# Engineering a Minibinder Against an ArsR-Type Protein

The target is an HTH arsR-type domain-containing protein from Dermacoccaceae. Its site is mostly helical, an extended nonpolar surface bordered by polar and charged side chains. All structures and binding effects described here are computed, not measured.

Target sequence: MADVFAALGHPTRMRVMTECGRAVRSTSQLQRSCAPISLPGMRKHLQVLEDAGLLRRTKVGRTVWCSAVPGSTDAAADYLLRLQSFWTDQLDSLANSLEK

Starting binder sequence: LREEFKYLQELFKEFEKAFKKIKFIVNYNKDMVELAKKEFGEGSPEFKIELKRYKKAVKIRDEHEKIRERFLKLIEQYEEKIAEAENS

Predicted starting complex, target first:
């Protein structure tokens, strides 16, 4: 749950997931399209995403192909749904404090 | 009064981070619906599952938009109250 939310906390990783949601991509394709970073830097981002269950890497020959894992954002969505009551409770409390 | 306003401002910063992620998840699930359609077809269980995910994400975003309006109104009310207290 928190791992998926944290993994999406970097603009490069968000861009990677956007590209992989549209088609299967190689590591080099992602490196060229997502940020001006080194190939080792891109591999670190891909590892974070794979560890969180958002991304699957598959080696075919010398090429590593990256694909989005279906349903992998469900825990993050559930967390965000639970935050709705947290936000409203905090706002209710602060509104009440203002009236005093 | 100023302590509560400072907390409200920090809370709004955290809300904005969450809202950005909700908007991303909506767009991501929209793309996954299209991918499932291309790979499995509109009649497939894979397409129907992705569509359900997308619709859930949209509802979460829409509810958070209402909450954002509450944040902005309350921030405005705190600003007015603080200005009144400082002018007294």
């Amino acid at each position: 749950m928190a791992d998926v939310f944290a993994a999406l906390g970097h603009p490069t990783r968000m861009r990677v997931m956007t590209e992989c949601g549209r088609a299967v991509r190689s590591t080099s394709q992602l490196q060229r399209s997502c940020a001006p970073i080194s190939l080792p830097g891109m591999r670190k981002h891909l590892q974070v995403l794979e560890d969180a269950g958002l991304l699957r890497r598959t080696k075919v020959g010398r090429t590593v192909w990256c694909s989005a894992v279906p349903g992998s954002t469900d825990a993050a969505a559930d967390y965000l749904l639970r935050l709705q009551s947290f936000w409203t409770d905090q706002l209710d409390s602060l509104a009440n404090s203002l009236e005093k | 009064l100023r302590e509560e306003f400072k907390y409200l401002q920090e809370l709004f910063k955290e809300f904005e981070k969450a809202f950005k992620k909700i908007k991303f998840i909506v767009n991501y699930n929209k793309d996954m619906v299209e991918l499932a359609k291309k790979e499995f077809g509109e009649g497939s269980p894979e397409f129907k599952i992705e569509l359900k995910r997308y619709k859930k994400a949209v509802k979460i975003r829409d509810e958070h938009e209402k909450i954002r309006e509450r944040f902005l109104k309350l921030i405005e009310q705190y600003e007015e109250k603080i200005a009144e207290a400082e002018n007294s």

The 88-residue binder meets the target with two helices. Each variant alters the current lead, which is initially this starting design.

## 1. Gln77Arg

The Gln77Arg variant is predicted to engage the target about as strongly as the current lead. In binder helix 2, glutamine only grazes target Leu98, whereas arginine rests against it and forms a salt bridge with target Glu99. The added contacts bring no clear benefit, and the change is dropped.

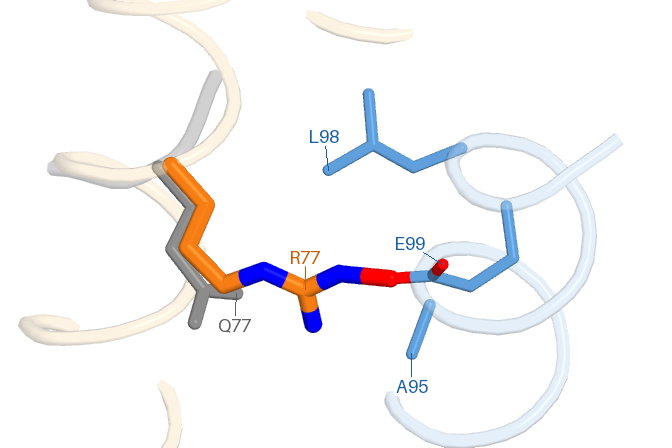
Gln77Arg, with the old side chain gray, the new one orange, and target Ala95, Leu98 and Glu99 blue. Each close-up shows one of several predicted models, with close polar atoms joined by dashes; only those that persist from model to model count as bonds in the text.

## 2. Asp31Gln

Under Asp31Gln, predicted affinity holds steady. This helix 1 position trades its salt bridge with target Arg22 for contact with target Thr18. The charge pair appears dispensable, and the lead stands.

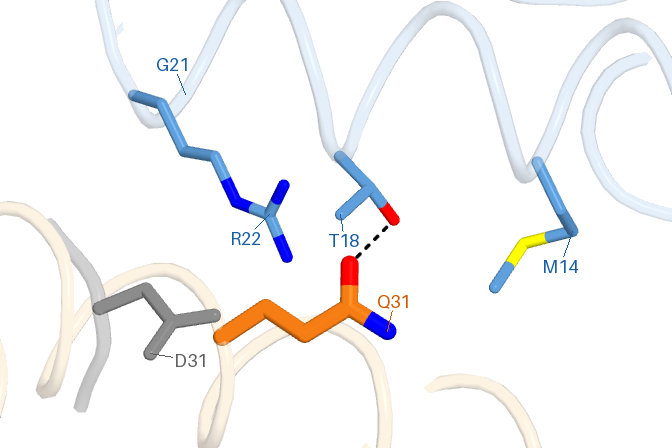
Asp31Gln beside target Thr18, Gly21 and Arg22.

## 3. Ile67Tyr

For modelled binding, Ile67Tyr is neutral. On helix 2, tyrosine preserves isoleucine's contacts with target Gln84 and Trp87 and adds hydrogen bonds to the target's Thr88 and Gln84 backbone. Contacts lost elsewhere, with target Pro70 and Leu91, may offset these gains. Isoleucine stays.

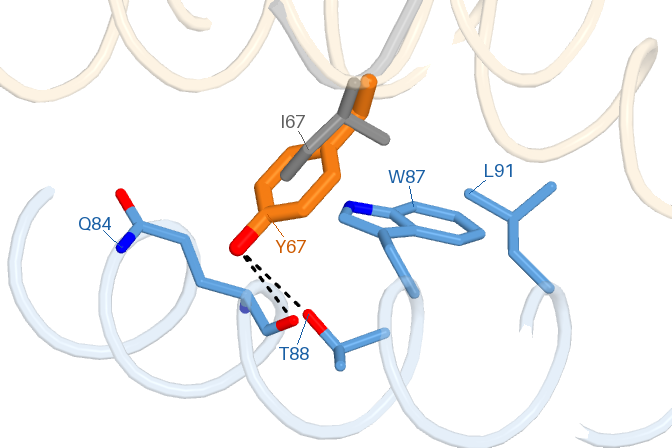
Ile67Tyr with target Gln84, Trp87 and Thr88.

## 4. Ala18Gly + Glu63Gln

The Ala18Gly + Glu63Gln variant is expected to bind about as well as the current lead. Glycine gives up alanine's faint contact with target Leu83 and Trp87, while binder Gln63 adds a hydrogen bond to target Gln84. Binder His64 also shifts its hydrogen bond from target Trp87 to Gln84. Neither change is kept.

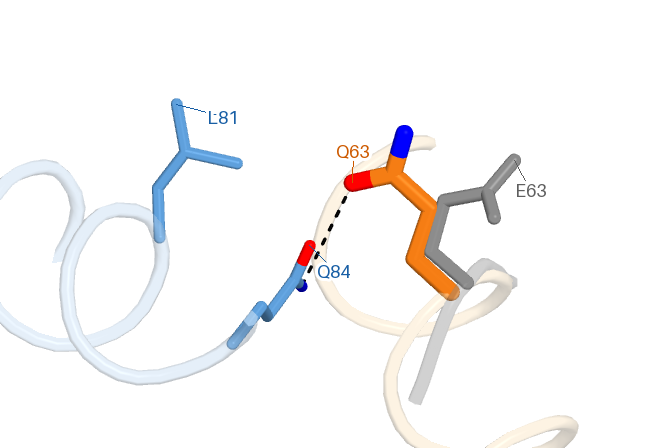
Glu63Gln near target Leu81 and Gln84.

## 5. Leu8Phe + Glu14Val + Leu74Tyr

With Leu8Phe + Glu14Val + Leu74Tyr, computed affinity is essentially unchanged. The new side chains extend contact to target Gln90, Trp87 and Leu98, respectively. However, binder Tyr7 loses touch with target Leu94, and binder Tyr78 loses its hydrogen bond to that residue's backbone. Gains and losses may cancel, and the lead stands.

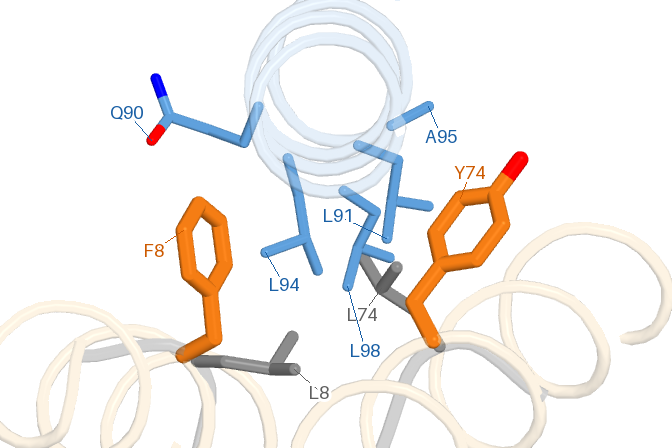
Leu74Tyr and Leu8Phe around target Gln90, Leu94 and Leu98.

## 6. Arg53Met

Arg53Met is neutral for predicted binding. Like arginine, methionine reaches from helix 2 to target Gly71 and Asp74, but it cannot form a salt bridge. Binder Lys56 pairs with target Asp74 instead, which may compensate. Arginine is retained.

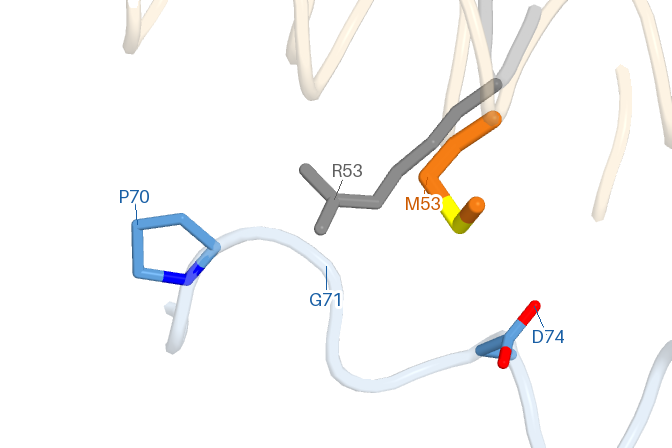
Arg53Met beside target Pro70, Gly71 and Asp74.

## 7. Phe24His + Ile60Phe + Arg70Met

The Phe24His + Ile60Phe + Arg70Met variant is predicted to engage the target less strongly than the current lead. Binder Phe24 lies against target Leu8, Met14 and Met17, whereas the more polar histidine keeps only Met14. Binder Phe60 exchanges target Ala77 for Gln84, and binder Met70 forfeits the salt bridge to target Asp92. Poorer nonpolar packing at position 24 is a plausible cause, but no change is isolated. All are discarded.

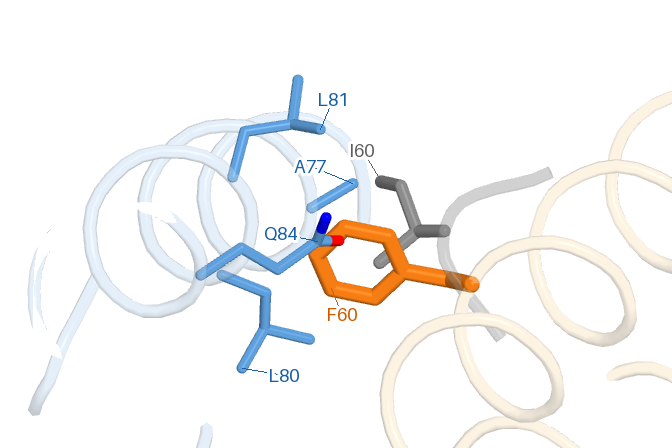
Ile60Phe among target Ala77, Leu80, Leu81 and Gln84.

## 8. Tyr7Leu + Asp31Tyr + His64Val

Under Tyr7Leu + Asp31Tyr + His64Val, modelled affinity goes down. Leucine loses the hydrogen bond to target Gln90, and valine abandons histidine's contacts with target Gln84 and Trp87. The new tyrosine spreads over target Thr18, Gly21 and Arg22, replacing the salt bridge with a hydrogen bond. The losses apparently outweigh the gains, though their shares are unknown, and the set is dropped.

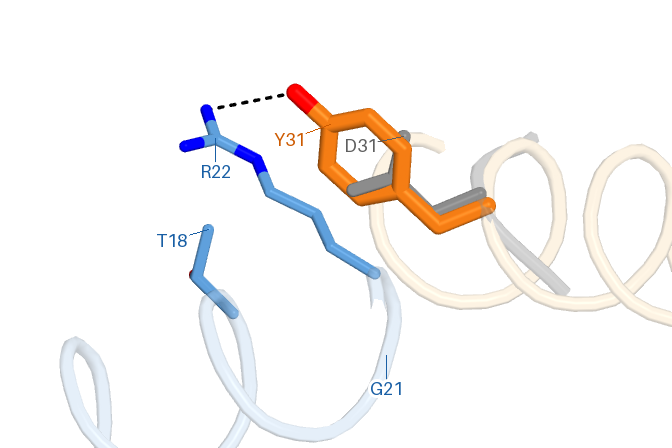
Asp31Tyr with target Thr18, Gly21 and Arg22.

## 9. Phe71His

For computed binding, Phe71His is neutral. This helix 2 position keeps contact with target Leu91 but loses target Trp87, perhaps tolerably because other binder residues still surround the tryptophan. Phenylalanine stays.

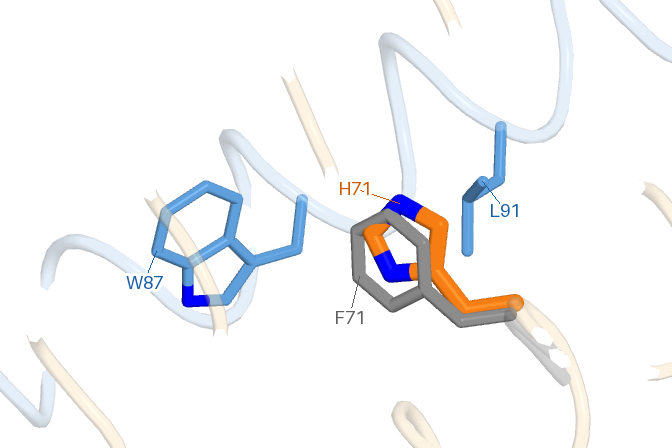
Phe71His beside target Trp87 and Leu91.

## 10. Ile60Leu + Lys81Ala

The Ile60Leu + Lys81Ala variant is predicted to bind about as strongly as the current lead. Leucine holds target Leu80 and Leu81 but misses Ala77, and alanine scarcely reaches target Leu98, where lysine rested. These helix 2 losses are tolerated, but neither change is adopted.

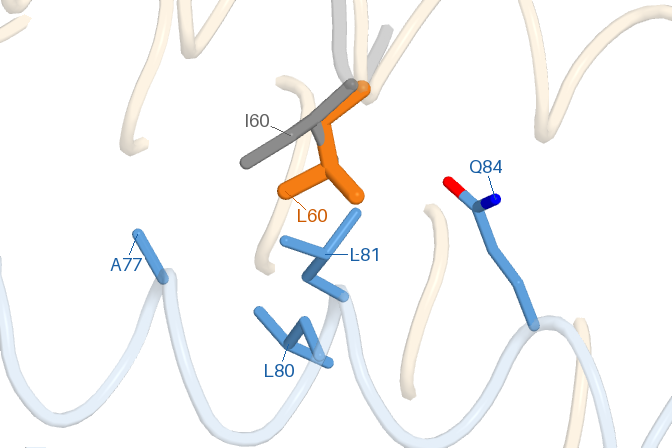
Ile60Leu near target Ala77, Leu80 and Leu81.

## 11. Leu11Val

Under Leu11Val, expected affinity holds steady. The shorter helix 1 side chain loses target Phe86 while retaining Trp87 and Gln90, suggesting that the Phe86 contact contributes little. The lead is unchanged.

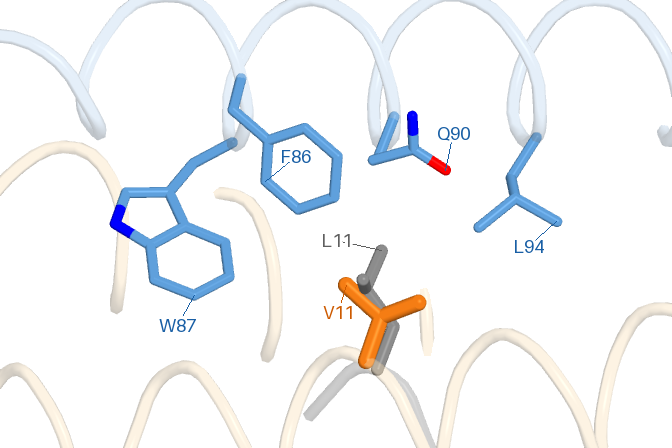
Leu11Val with target Phe86, Trp87 and Gln90.

## 12. Lys20Ala + His64Asp

For predicted binding, Lys20Ala + His64Asp is strongly beneficial, and this variant becomes the current lead. In helix 1, lysine only brushes target Met14, and alanine makes no lasting contact. In helix 2, aspartate gives up histidine's packing and its hydrogen bond to target Trp87, bonding instead to target Gln84. The backbone of binder Ile60 also bonds to that glutamine, and binder Glu14 settles against target Trp87.

A carboxylate is a good acceptor for a glutamine amide, so better polar pairing may explain the gain. Because the changes arrive together, neither can take sole credit.

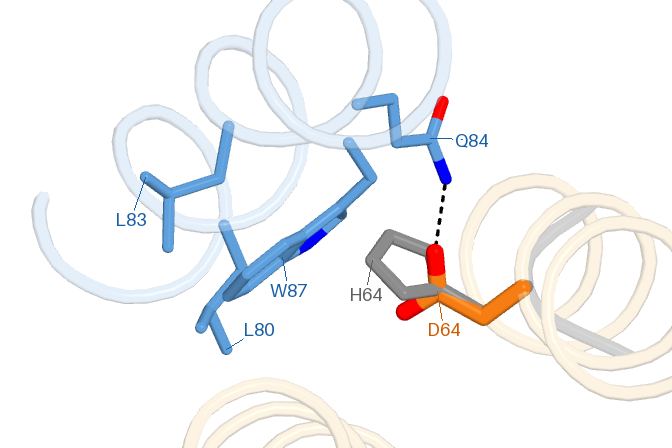
His64Asp among target Leu80, Leu83, Gln84 and Trp87.

## 13. Lys21Val

The Lys21Val variant is predicted to engage the target more strongly than the current lead, and replaces it. Lysine at this helix 1 position contacts only target Phe5, while valine also meets target Leu8 and Leu80. Nearby, binder Ala18 and Ile25 gain contact with target Phe5 and Leu8, respectively. This hydrophobic patch probably suits a compact nonpolar side chain because burying a charge is costly.

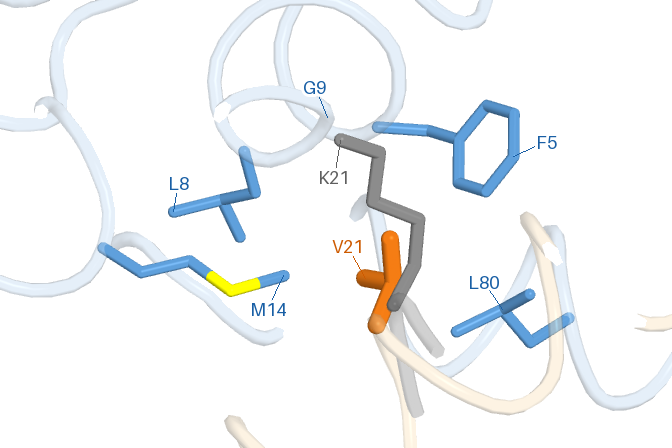
Lys21Val beside target Phe5, Leu8 and Leu80.

## 14. Ile22Ala + Ile25Leu + Leu74Phe

Under Ile22Ala + Ile25Leu + Leu74Phe, computed affinity goes up, and all three changes are carried forward. In helix 1, alanine largely withdraws from target Leu80, while leucine keeps target Thr73 and trades Leu8 and Ala76 for Ala77. In helix 2, phenylalanine retains target Leu91, Leu94 and Ala95 and extends to Leu98. Either an easier fit of helix 1 or the ring's wider coverage could be responsible.

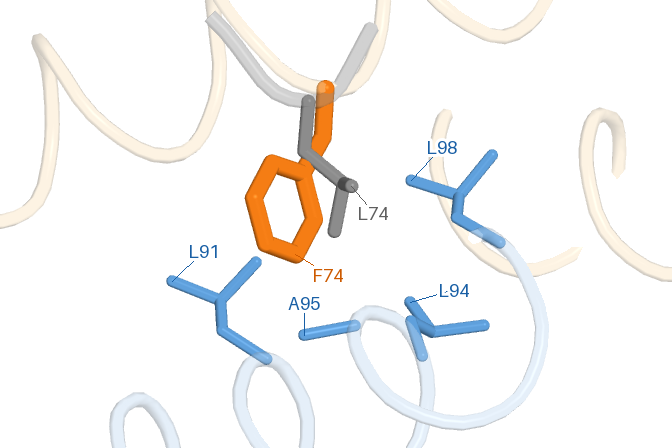
Leu74Phe with target Leu91, Leu94, Ala95 and Leu98.

## 15. Tyr78Val

For modelled binding, Tyr78Val is neutral. Valine retains only a trace of tyrosine's contact with target Leu98, and neighbouring binder Gln77 loses that contact too. This end of helix 2 seems forgiving. Tyrosine stays.

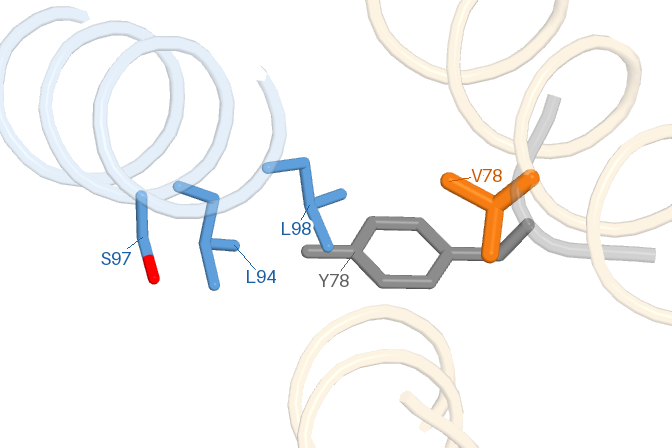
Tyr78Val near target Leu94, Ser97 and Leu98.

## 16. Ala18Gly + Met32Phe + Gln77Phe

The Ala18Gly + Met32Phe + Gln77Phe variant is expected to bind about as well as the current lead. Glycine loosens contact with target Phe5, and the phenylalanines meet the same partners as their predecessors, target Gly21 and Leu98. The larger rings find nothing new, and the lead stands.

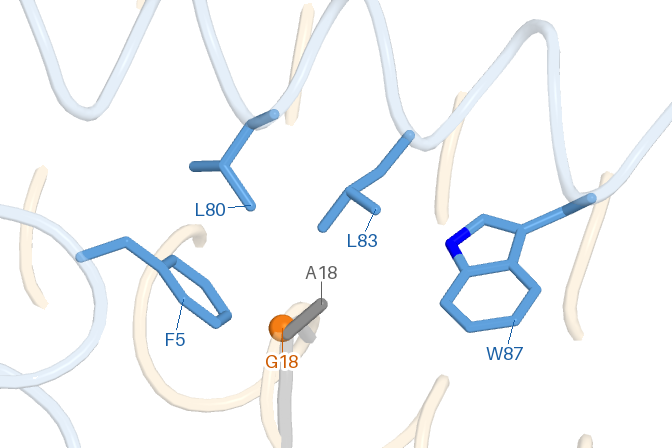
Ala18Gly with target Phe5, Leu80, Leu83 and Trp87.

## 17. Ala18Val + Leu25Tyr

Under Ala18Val + Leu25Tyr, predicted affinity falls sharply, and the pair is discarded. Valine reaches beyond target Phe5 to Leu83 and Trp87, tyrosine keeps target Thr73 and Ala77, and binder Glu14 loses target Trp87. These contacts alone do not explain so large a drop. Crowding along helix 1 is possible, since both side chains grow.

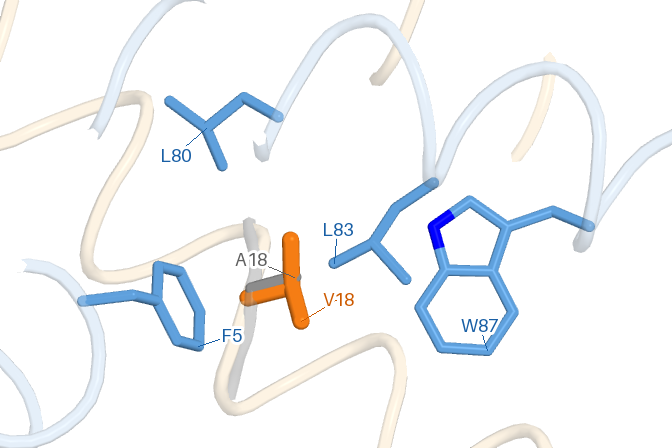
Ala18Val with target Phe5, Leu80, Leu83 and Trp87.

## 18. Phe74Val

For computed binding, Phe74Val is neutral. Valine keeps target Leu91 but loses Leu94, Ala95 and Leu98, while binder Tyr7 regains packing against target Gln90 and Leu94. Either this compensates, or the gain in variant 14 owes more to its helix 1 changes. Phenylalanine is retained.

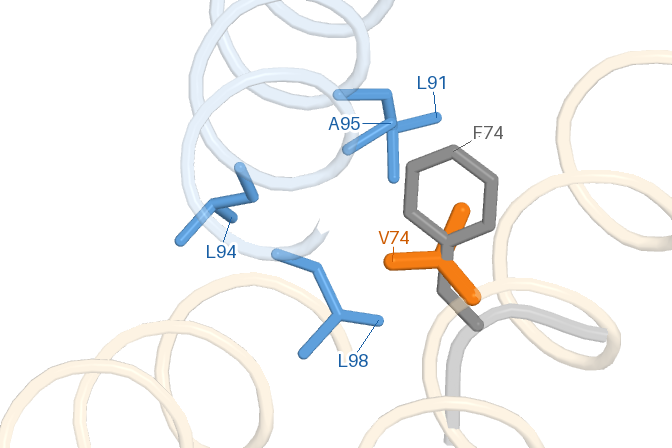
Phe74Val beside target Leu91, Leu94, Ala95 and Leu98.

## What the target wants from a binder

The best design is variant 14, which carries Lys20Ala + Lys21Val + Ile22Ala + Ile25Leu + His64Asp + Leu74Phe. It is predicted to bind far better than the starting design, and its interface is modelled with confidence.

Final binder sequence: LREEFKYLQELFKEFEKAFAVAKFLVNYNKDMVELAKKEFGEGSPEFKIELKRYKKAVKIRDEDEKIRERFLKFIEQYEEKIAEAENS

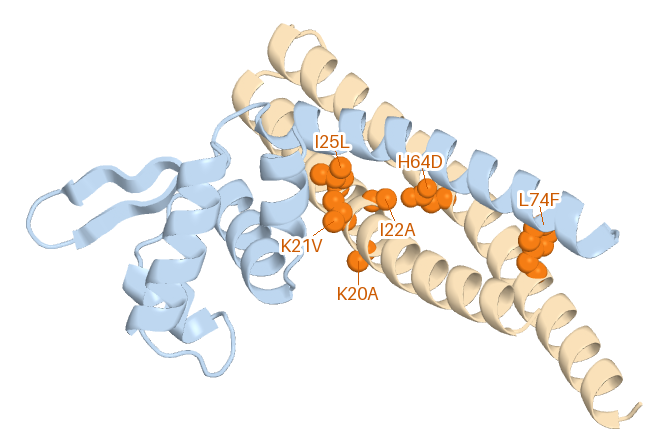
The final complex, with the target pale blue, the binder pale orange, and side chains that differ from the start as orange spheres.

On binder helix 1, the predictions favor a compact nonpolar residue at position 21, facing target Phe5 and Leu8. This is the only improvement traced to a single change. Around it, the best design has alanines at 18, 20 and 22, phenylalanine at 24 against target Leu8, Met14 and Met17, and leucine at 25 against target Thr73 and Ala77.

On helix 2, they favor aspartate at 64 as a partner for target Gln84, at least alongside alanine at 20. Hydrophobic side chains at binder positions 60, 67, 71 and 74 cover the target helix from Ala77 to Leu98, although each tolerates some substitution. Adding or removing a peripheral salt bridge on its own makes little predicted difference.

The changes to avoid are inferred from combinations, so each is a caution rather than a rule: enlarging binder positions 18 and 25 together, making 24 polar while enlarging 60 and removing the charge at 70, and stripping the hydrogen-bonding groups from 7 and 64 while placing tyrosine at 31. Overall, the predictions favor side chains matched in size and polarity to their surroundings over those that merely touch more of the target.